Designing a minibinder against a sugar transporter IIA subunit

The target is PTS sugar transporter subunit IIA from Aerococcus, or possibly one domain of it: MSHTDTSLINFENVYISQAETSEQVLIEIGQQLEQKGLVKEAFIDNILERERNYPTGLDLQVVNPKYGNIAVPHTEGEFVNTTQIIPVKLLQPVSFNNMIQPKMSLEVSILFMILNNDPEEQSQILAQIMDFINNLDEDEAIKMFESTTKELFYQIIEGKL

The starting design is a 64-residue minibinder: MNVANMTLEELEEYLEEVKENINKNFPDFTDKQKEEIYEKFYELLVKNWMKGQQEKGKKKKKKQ

Here is the predicted structure of the unmutated complex.
């Protein structure tokens, strides 16, 4: 198994959140990322605006009806300082609008926030997340959606993204 | 919605909707990048649809 020496995920940037709204979780995590120097001061305002205008919810019941749904919030590379994926497990469902049907809401239980400051890589990172979901074993996927700890959540996704 | 239960015509209509919304939802992507994302949605949706069609075939055989 060959993964890059520069993994897209870092255990220290895997989060568990009790947020109740999409705005709350994006602010909560954005503040953590800003404190760590991974994003710029304008990041939070811009990712909130982008999610409102271009929602990122993904209906994974089209893959497997036993799965939860995810979102992949992101913003322009000028607001980020690094390229990585920020996994966030939501301890309760949070409403995000559907990327494909933007007027429809989805109950989301996991975010894969995309930080990307290389515009040529933007679509590839989203594609990697979609490949990960499409190829994840059903039992591991269910464990991922049911996880409540940073350690188990990370253990399931490491080496696969 | 459950893609596995769609007819082929319904699946094709849904895939066209996906393509249209990718064009709107990624205004800063190039055409090549949008095609890459569409291909991933296509793979997800068709794989699940084919799995559902195979399960329907298994149920018909059990009823015989």

The binder meets the target with two helices and the loop between them. On the target, the site includes a helical stretch from Pro119 to Asn134 and neighboring loops bearing Tyr54, Pro55, Leu58, Val62, Val63, Met99 and Ile100. Much of this surface is hydrophobic, with charged residues such as Arg50, Glu76 and Asp131 nearby. All the structures and binding effects here come from computation rather than measurement. Each mutant is built from the best design so far and compared with it, and every substitution is in the binder.

1. Lys40Asp makes predicted affinity much lower. Lys40, in the binder's second helix, lies against the target's Ala127, Met130 and Asp131 and forms a salt bridge with Asp131. Aspartate still reaches Ala127 and Met130, but it puts a negative charge beside another one. Turning an attraction into a repulsion probably explains much of the loss, and the binder's Lys47 also gives up its hydrogen bond to the backbone of target Asn134.

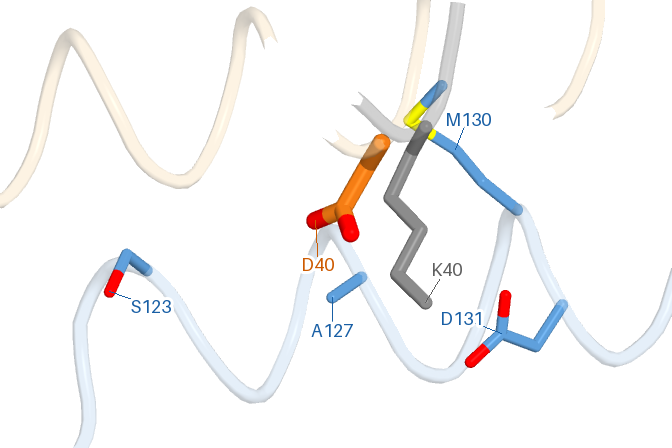
Lys40Asp near the target's Ala127, Met130 and Asp131, with the old side chain in gray, the new one in orange and target residues in blue. Only one of the repeated predictions is pictured each time, with dashes for its possible hydrogen bonds; the discussion ignores those that don't recur across predictions.

2. Val3Ile/Asp28Tyr is inferior to the starting design by the score. Asp28, in the loop between the binder's helices, forms a salt bridge with target Arg50 while sitting close to the like-charged Glu76. Tyrosine trades that pairing for packing against Arg50 and Tyr54. Near the binder's N-terminus, Ile3 only grazes target Val62, where Val3 was well seated, although the binder's Met1 now makes contact there. Either substitution could be responsible.

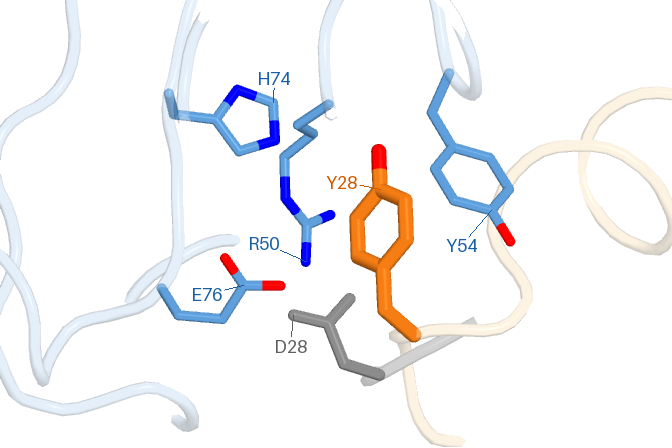
Asp28Tyr with the target's Arg50, Tyr54 and Glu76.

3. With Asn25Gly/Asp28Tyr, predicted affinity is lower. Asn25, in the first helix, rests on target Tyr54 and hydrogen bonds to the backbone of Pro55. Glycine has no side chain to do either job, and Tyr28 again replaces the Arg50 salt bridge with packing. Two neighboring polar anchors disappear together, so their costs cannot be separated.

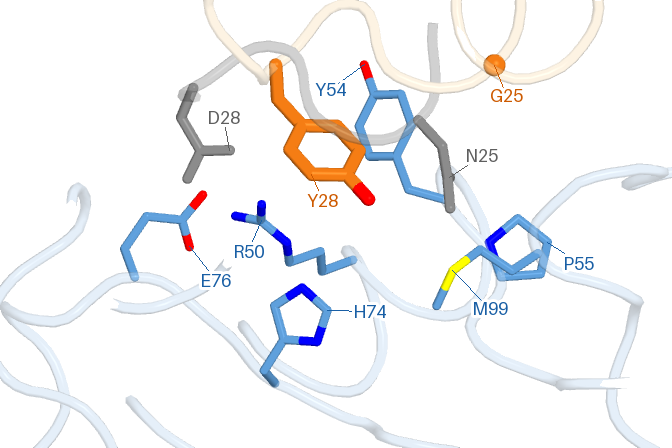
Asn25Gly/Asp28Tyr with the target's Arg50, Tyr54, Pro55 and Glu76.

4. Asn25Trp is far inferior by the score. The large indole ring spreads over the target's Tyr54, Pro55, Met99 and Pro102, but the hydrogen bond to the Pro55 backbone is gone. Broader contact apparently cannot make up for a well-placed amide, and the ring may also be too bulky for this spot.

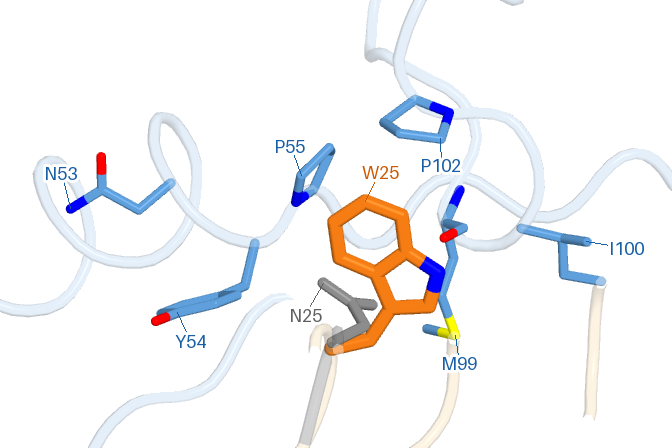
Asn25Trp among the target's Tyr54, Pro55, Met99 and Pro102.

5. For Asn2Thr, predicted affinity is higher, and this mutant becomes the best design so far. Asn2 has no steady contact with the target, whereas threonine packs against Pro65. Next door, the binder's Val3 exchanges its packing on target Val62 for a backbone-to-backbone hydrogen bond with it. The binder's Leu45 and Asn48 lose their packing and hydrogen bond to Val62, respectively. Threonine is branched and suits an extended backbone, so it may help the N-terminus lie along this target loop.

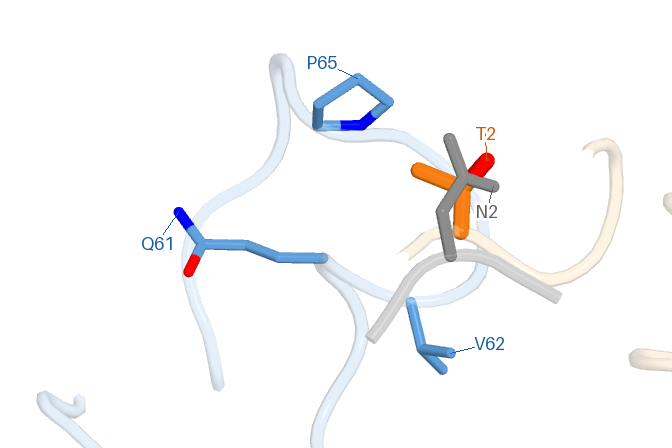
Asn2Thr beside the target's Gln61, Val62 and Pro65.

6. Asp28Leu lowers predicted affinity relative to the Thr2 design. Leucine removes the like-charge encounter with target Glu76, which it now hardly reaches, but it also removes the salt bridge to Arg50. This time position 28 changes alone, and the result suggests that the attraction to Arg50 is worth more than relief from Glu76.

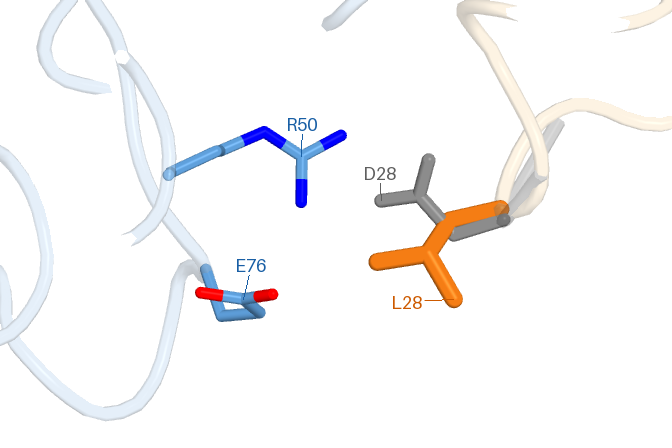
Asp28Leu with the target's Arg50 and Glu76.

7. By the score, Asn25Ile is inferior. Isoleucine packs on target Met99, giving up both the Tyr54 contact and the hydrogen bond to Pro55, while the binder's Phe41 loses its own contact with Met99. Glycine, tryptophan and isoleucine differ greatly in size, yet none keeps the Pro55 bond, which points to that bond as the likely value of asparagine.

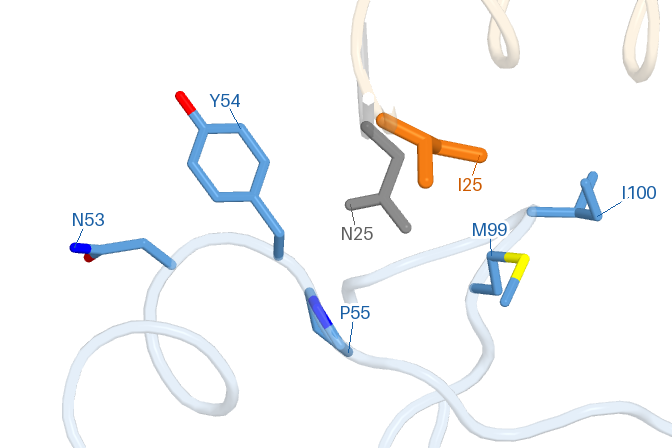
Asn25Ile with the target's Tyr54, Pro55 and Met99.

8. Phe26Tyr/Leu44Val brings a much lower predicted affinity. Phe26, in the binder's central loop, sits against the hydrophobic Met99 and Leu126 of the target. Tyrosine keeps Leu126 but leaves Met99, packing on and hydrogen bonding to His74. In the second helix, the shorter Val44 still touches target Asn134 but no longer reaches Val63. The backbone hydrogen bonds linking the binder's Val3, Asn25 and Lys47 to the target also vanish, so the damage appears to spread well beyond the two substitutions.

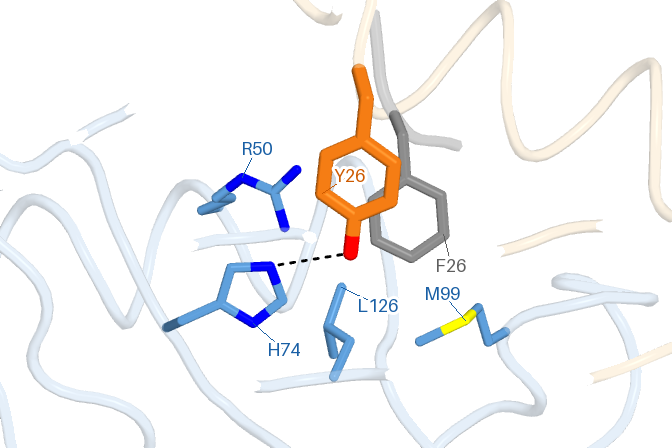
Phe26Tyr with the target's His74, Met99 and Leu126.

9. The Phe26Tyr/Glu36Tyr mutant is far inferior by the score. Here Tyr26 keeps both Met99 and Leu126 on the target and adds His74. Around it, however, the binder loses Asn25's bond to Pro55, Pro27's packing on Tyr54 and Asp28's salt bridge to Arg50, though Asn25 gains a backbone bond to Arg50. In the second helix, Tyr36 lies on target Gln124 and Ala127 without glutamate's hydrogen bond to Ser123. Both Tyr26 mutants lose the Pro55 bond, hinting that the extra hydroxyl displaces the loop, but neither tests it alone.

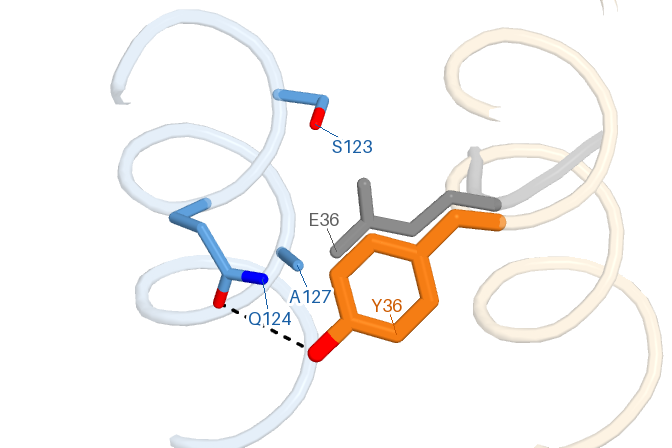
Glu36Tyr with the target's Ser123, Gln124 and Ala127.

10. Predicted affinity is lower with Lys47Arg. In the best design so far, Lys47 in the second helix hydrogen bonds to both the backbone and the side chain of target Asn134. Arginine keeps these bonds and the positive charge, and it even adds some packing on Asn134. The contacts do not explain this decline.

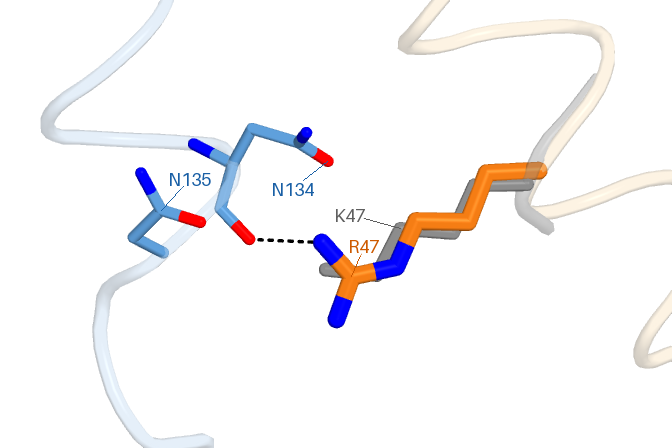
Lys47Arg beside the target's Asn134 and Asn135.

11. Ile37Ala leaves predicted affinity much lower. From the second helix, Ile37 fits against Ser123, Leu126 and Ala127 on the target's helix, and alanine retains only Leu126. Trimming the side chain probably leaves a gap between the helices. Other contacts shift too, with the binder's Phe29 leaving target Gln122 and its Glu17 leaving Gln101.

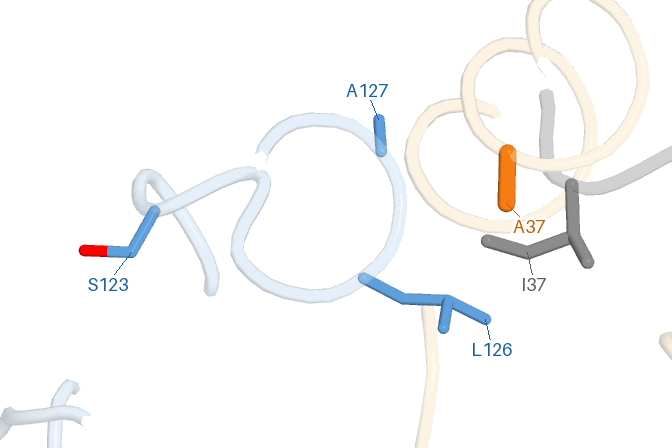
Ile37Ala against the target's Ser123, Leu126 and Ala127.

12. Tyr14Phe/Glu17Gln, a pair of conservative substitutions in the first helix, is far inferior by the score. Position 14 only brushes the target with either ring. The clearer change is at Glu17, which packs on and hydrogen bonds to target Gln101, whereas glutamine makes only glancing contact. The binder's Thr2 also comes off target Pro65, and its Glu36 off Gln124 and Ala127. The whole binder may be seated differently, though either substitution could be the cause.

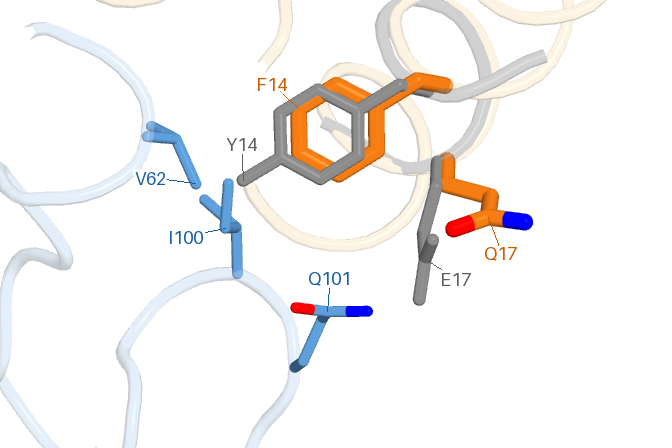
Tyr14Phe/Glu17Gln near the target's Val62, Ile100 and Gln101.

13. Asn21Gly/Glu36Arg gives a higher predicted affinity and becomes the best design so far, carrying Thr2 with it. Glycine in the first helix surrenders Asn21's packing and backbone hydrogen bond at target Ile100, while the binder's Asn25 gains contact with Met99. Arg36 preserves glutamate's hydrogen bond to target Ser123 and its packing on Ser123, Gln124 and Ala127. A positive charge may suit a helix bearing Glu120 and Asp131, but no new salt bridge appears. The contacts offer no clear explanation, and neither substitution can take the credit alone.

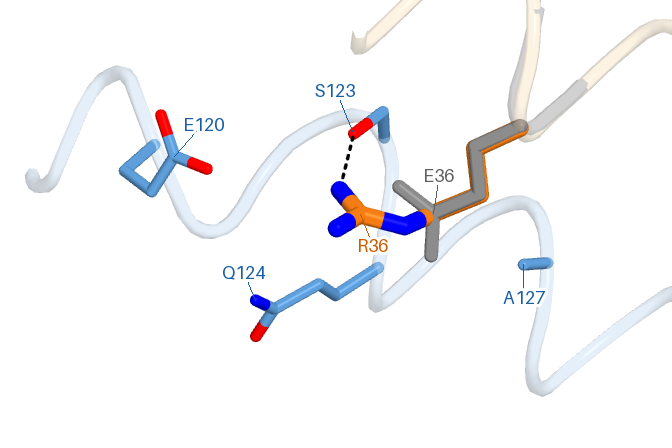
Glu36Arg with the target's Glu120, Ser123, Gln124 and Ala127.

14. Asn48His leaves predicted affinity essentially unchanged. Asparagine and histidine both pack on target Val63 from the second helix, so the ring seems to fit without adding anything. The design keeps Asn48.

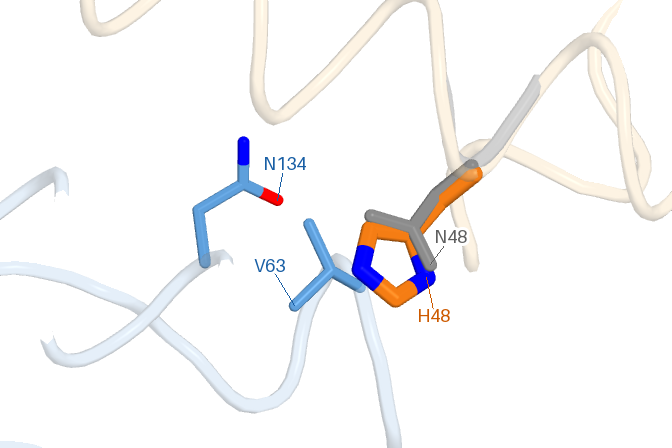
Asn48His near the target's Val63 and Asn134.

15. Phe29Leu is about level with the best design so far by the score, and it is not carried forward. Phe29, in the central loop, covers target Gln122 and Ser123. Leucine holds only Gln122, while the binder's Phe26 picks up target His74. An aromatic ring appears to be optional at position 29.

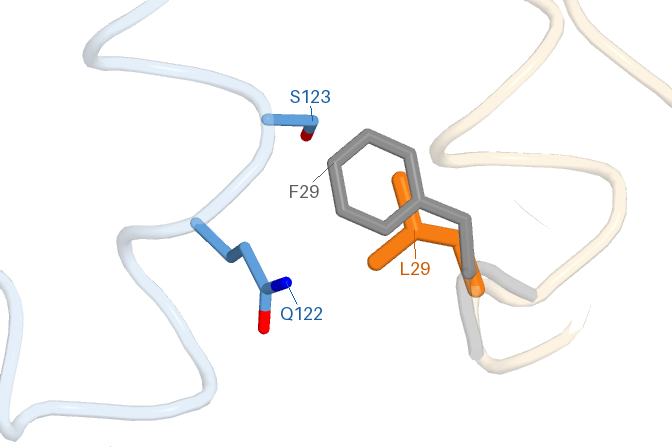
Phe29Leu with the target's Gln122 and Ser123.

16. With Asn48His/Lys60Arg, predicted affinity stays about the same, and the design stays as it is. His48 again rests on target Val63. Position 60, late in the second helix, has no steady contact with the target as either lysine or arginine, which fits the lack of an effect.

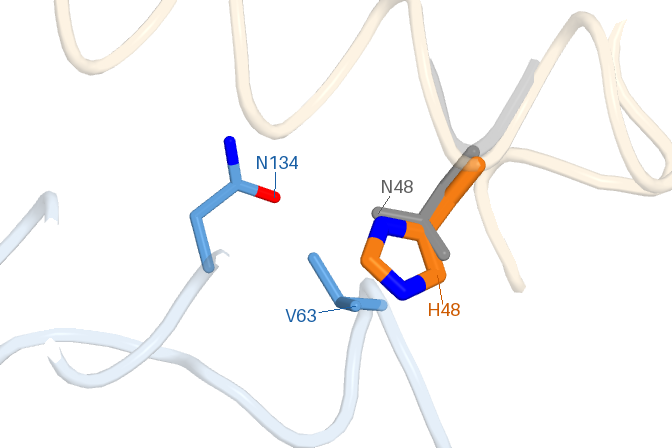
Asn48His alongside the target's Val63 and Asn134.

17. Leu8Arg/Phe29Leu is comparable by the score, and neither substitution is kept. Position 8 in the first helix makes no lasting target contact before or after, and Leu29 again touches target Gln122 without Ser123. The binder's Glu17 loses its packing on target Gln101, at no evident net cost.

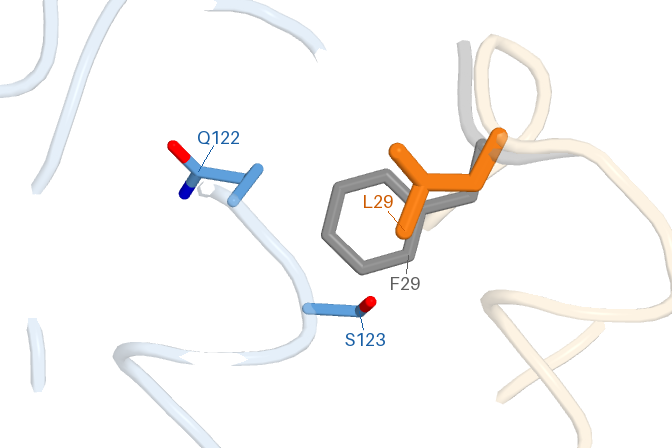
Phe29Leu beside the target's Gln122 and Ser123.

18. Gln33Met makes little difference to predicted affinity. Gln33, in the second helix, hydrogen bonds to the backbone of target Pro119 and lies on Ser123. Methionine gives up that bond but packs on Pro119, Glu120 and Ser123, and the binder's Arg36 now forms a salt bridge with Glu120. The gains and the loss may roughly cancel, and Gln33 stays.

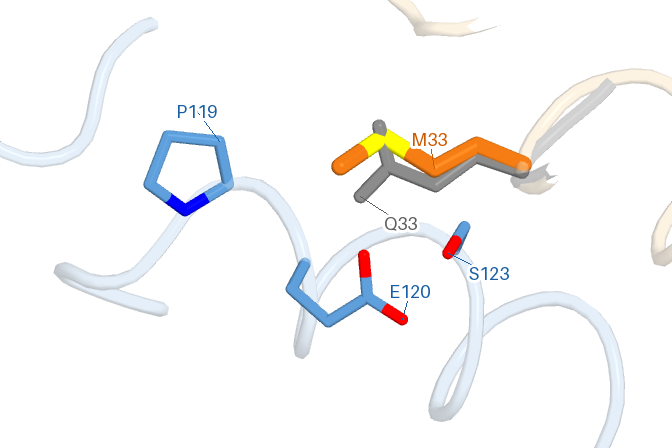
Gln33Met with the target's Pro119, Glu120 and Ser123.

19. For Asp28Glu, predicted affinity is about the same, so Asp28 remains. The longer acid keeps the salt bridge to target Arg50 and is no longer close to Glu76, while the backbone of the binder's Asn25 gains a hydrogen bond to Arg50. Set beside the leucine and tyrosine mutants, this suggests that negative charge matters more here than exact length.

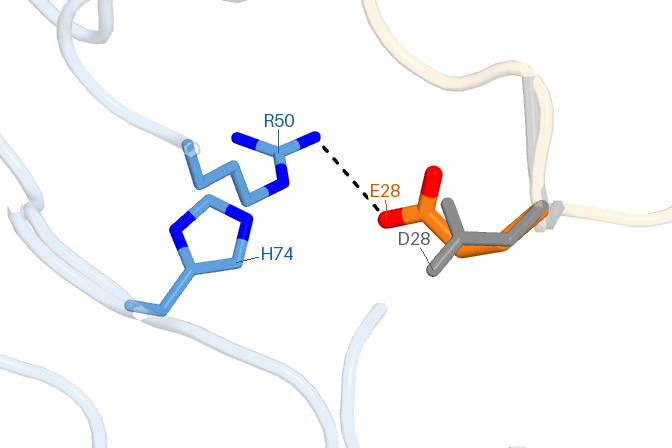
Asp28Glu with the target's Arg50 and His74.

The best design overall is mutant 13, which differs from the start by Asn2Thr/Asn21Gly/Glu36Arg. Its predicted affinity is much higher than the starting design's, and its interface is modelled with confidence.

Its sequence is: MTVANMTLEELEEYLEEVKEGINKNFPDFTDKQKERIYEKFYELLVKNWMKGQQEKGKKKKKKQ

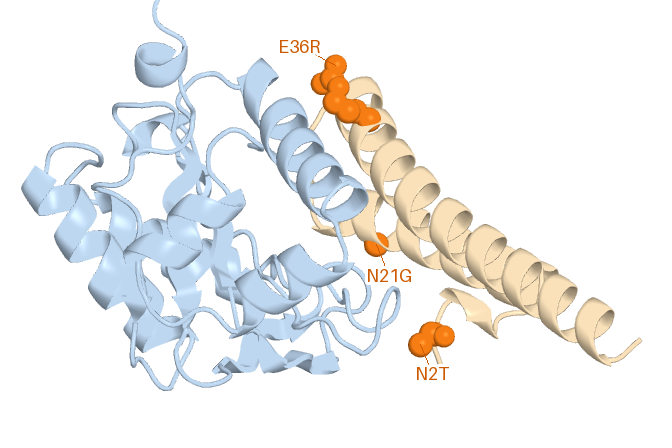
The final complex, with the target in pale blue, the binder in pale orange and the side chains that differ from the start as orange spheres.

For this target, the predictions favor a hydrophobic center held in place by specific polar contacts. The binder's Ile37 fills the space against target Ser123, Leu126 and Ala127, and shrinking it to alanine is costly. Phe26 covers target Met99 and Leu126, and Leu44 reaches Val63. Both look worth keeping, although they were changed only in double mutants. Phe41 lies on target Leu58, Met99, Ile100 and Met130 but was never varied.

Around that center, the predictions favor lysine at binder position 40 facing target Asp131, an acid at 28 facing Arg50, and asparagine at 25 bonding to the Pro55 backbone. They also favor threonine at 2 against target Pro65, and lysine over arginine at 47 beside Asn134. Gly21 and Arg36 are supported as a pair, and Tyr14 and Glu17 are best left in place together. Positions 29, 33 and 48 tolerate the alternatives tried, as do 8 and 60 away from the interface. The changes to avoid are an acid next to target Asp131, smaller side chains in the hydrophobic center, and hydrophobic replacements for the polar anchors at 25 and 28, even when they touch more of the target.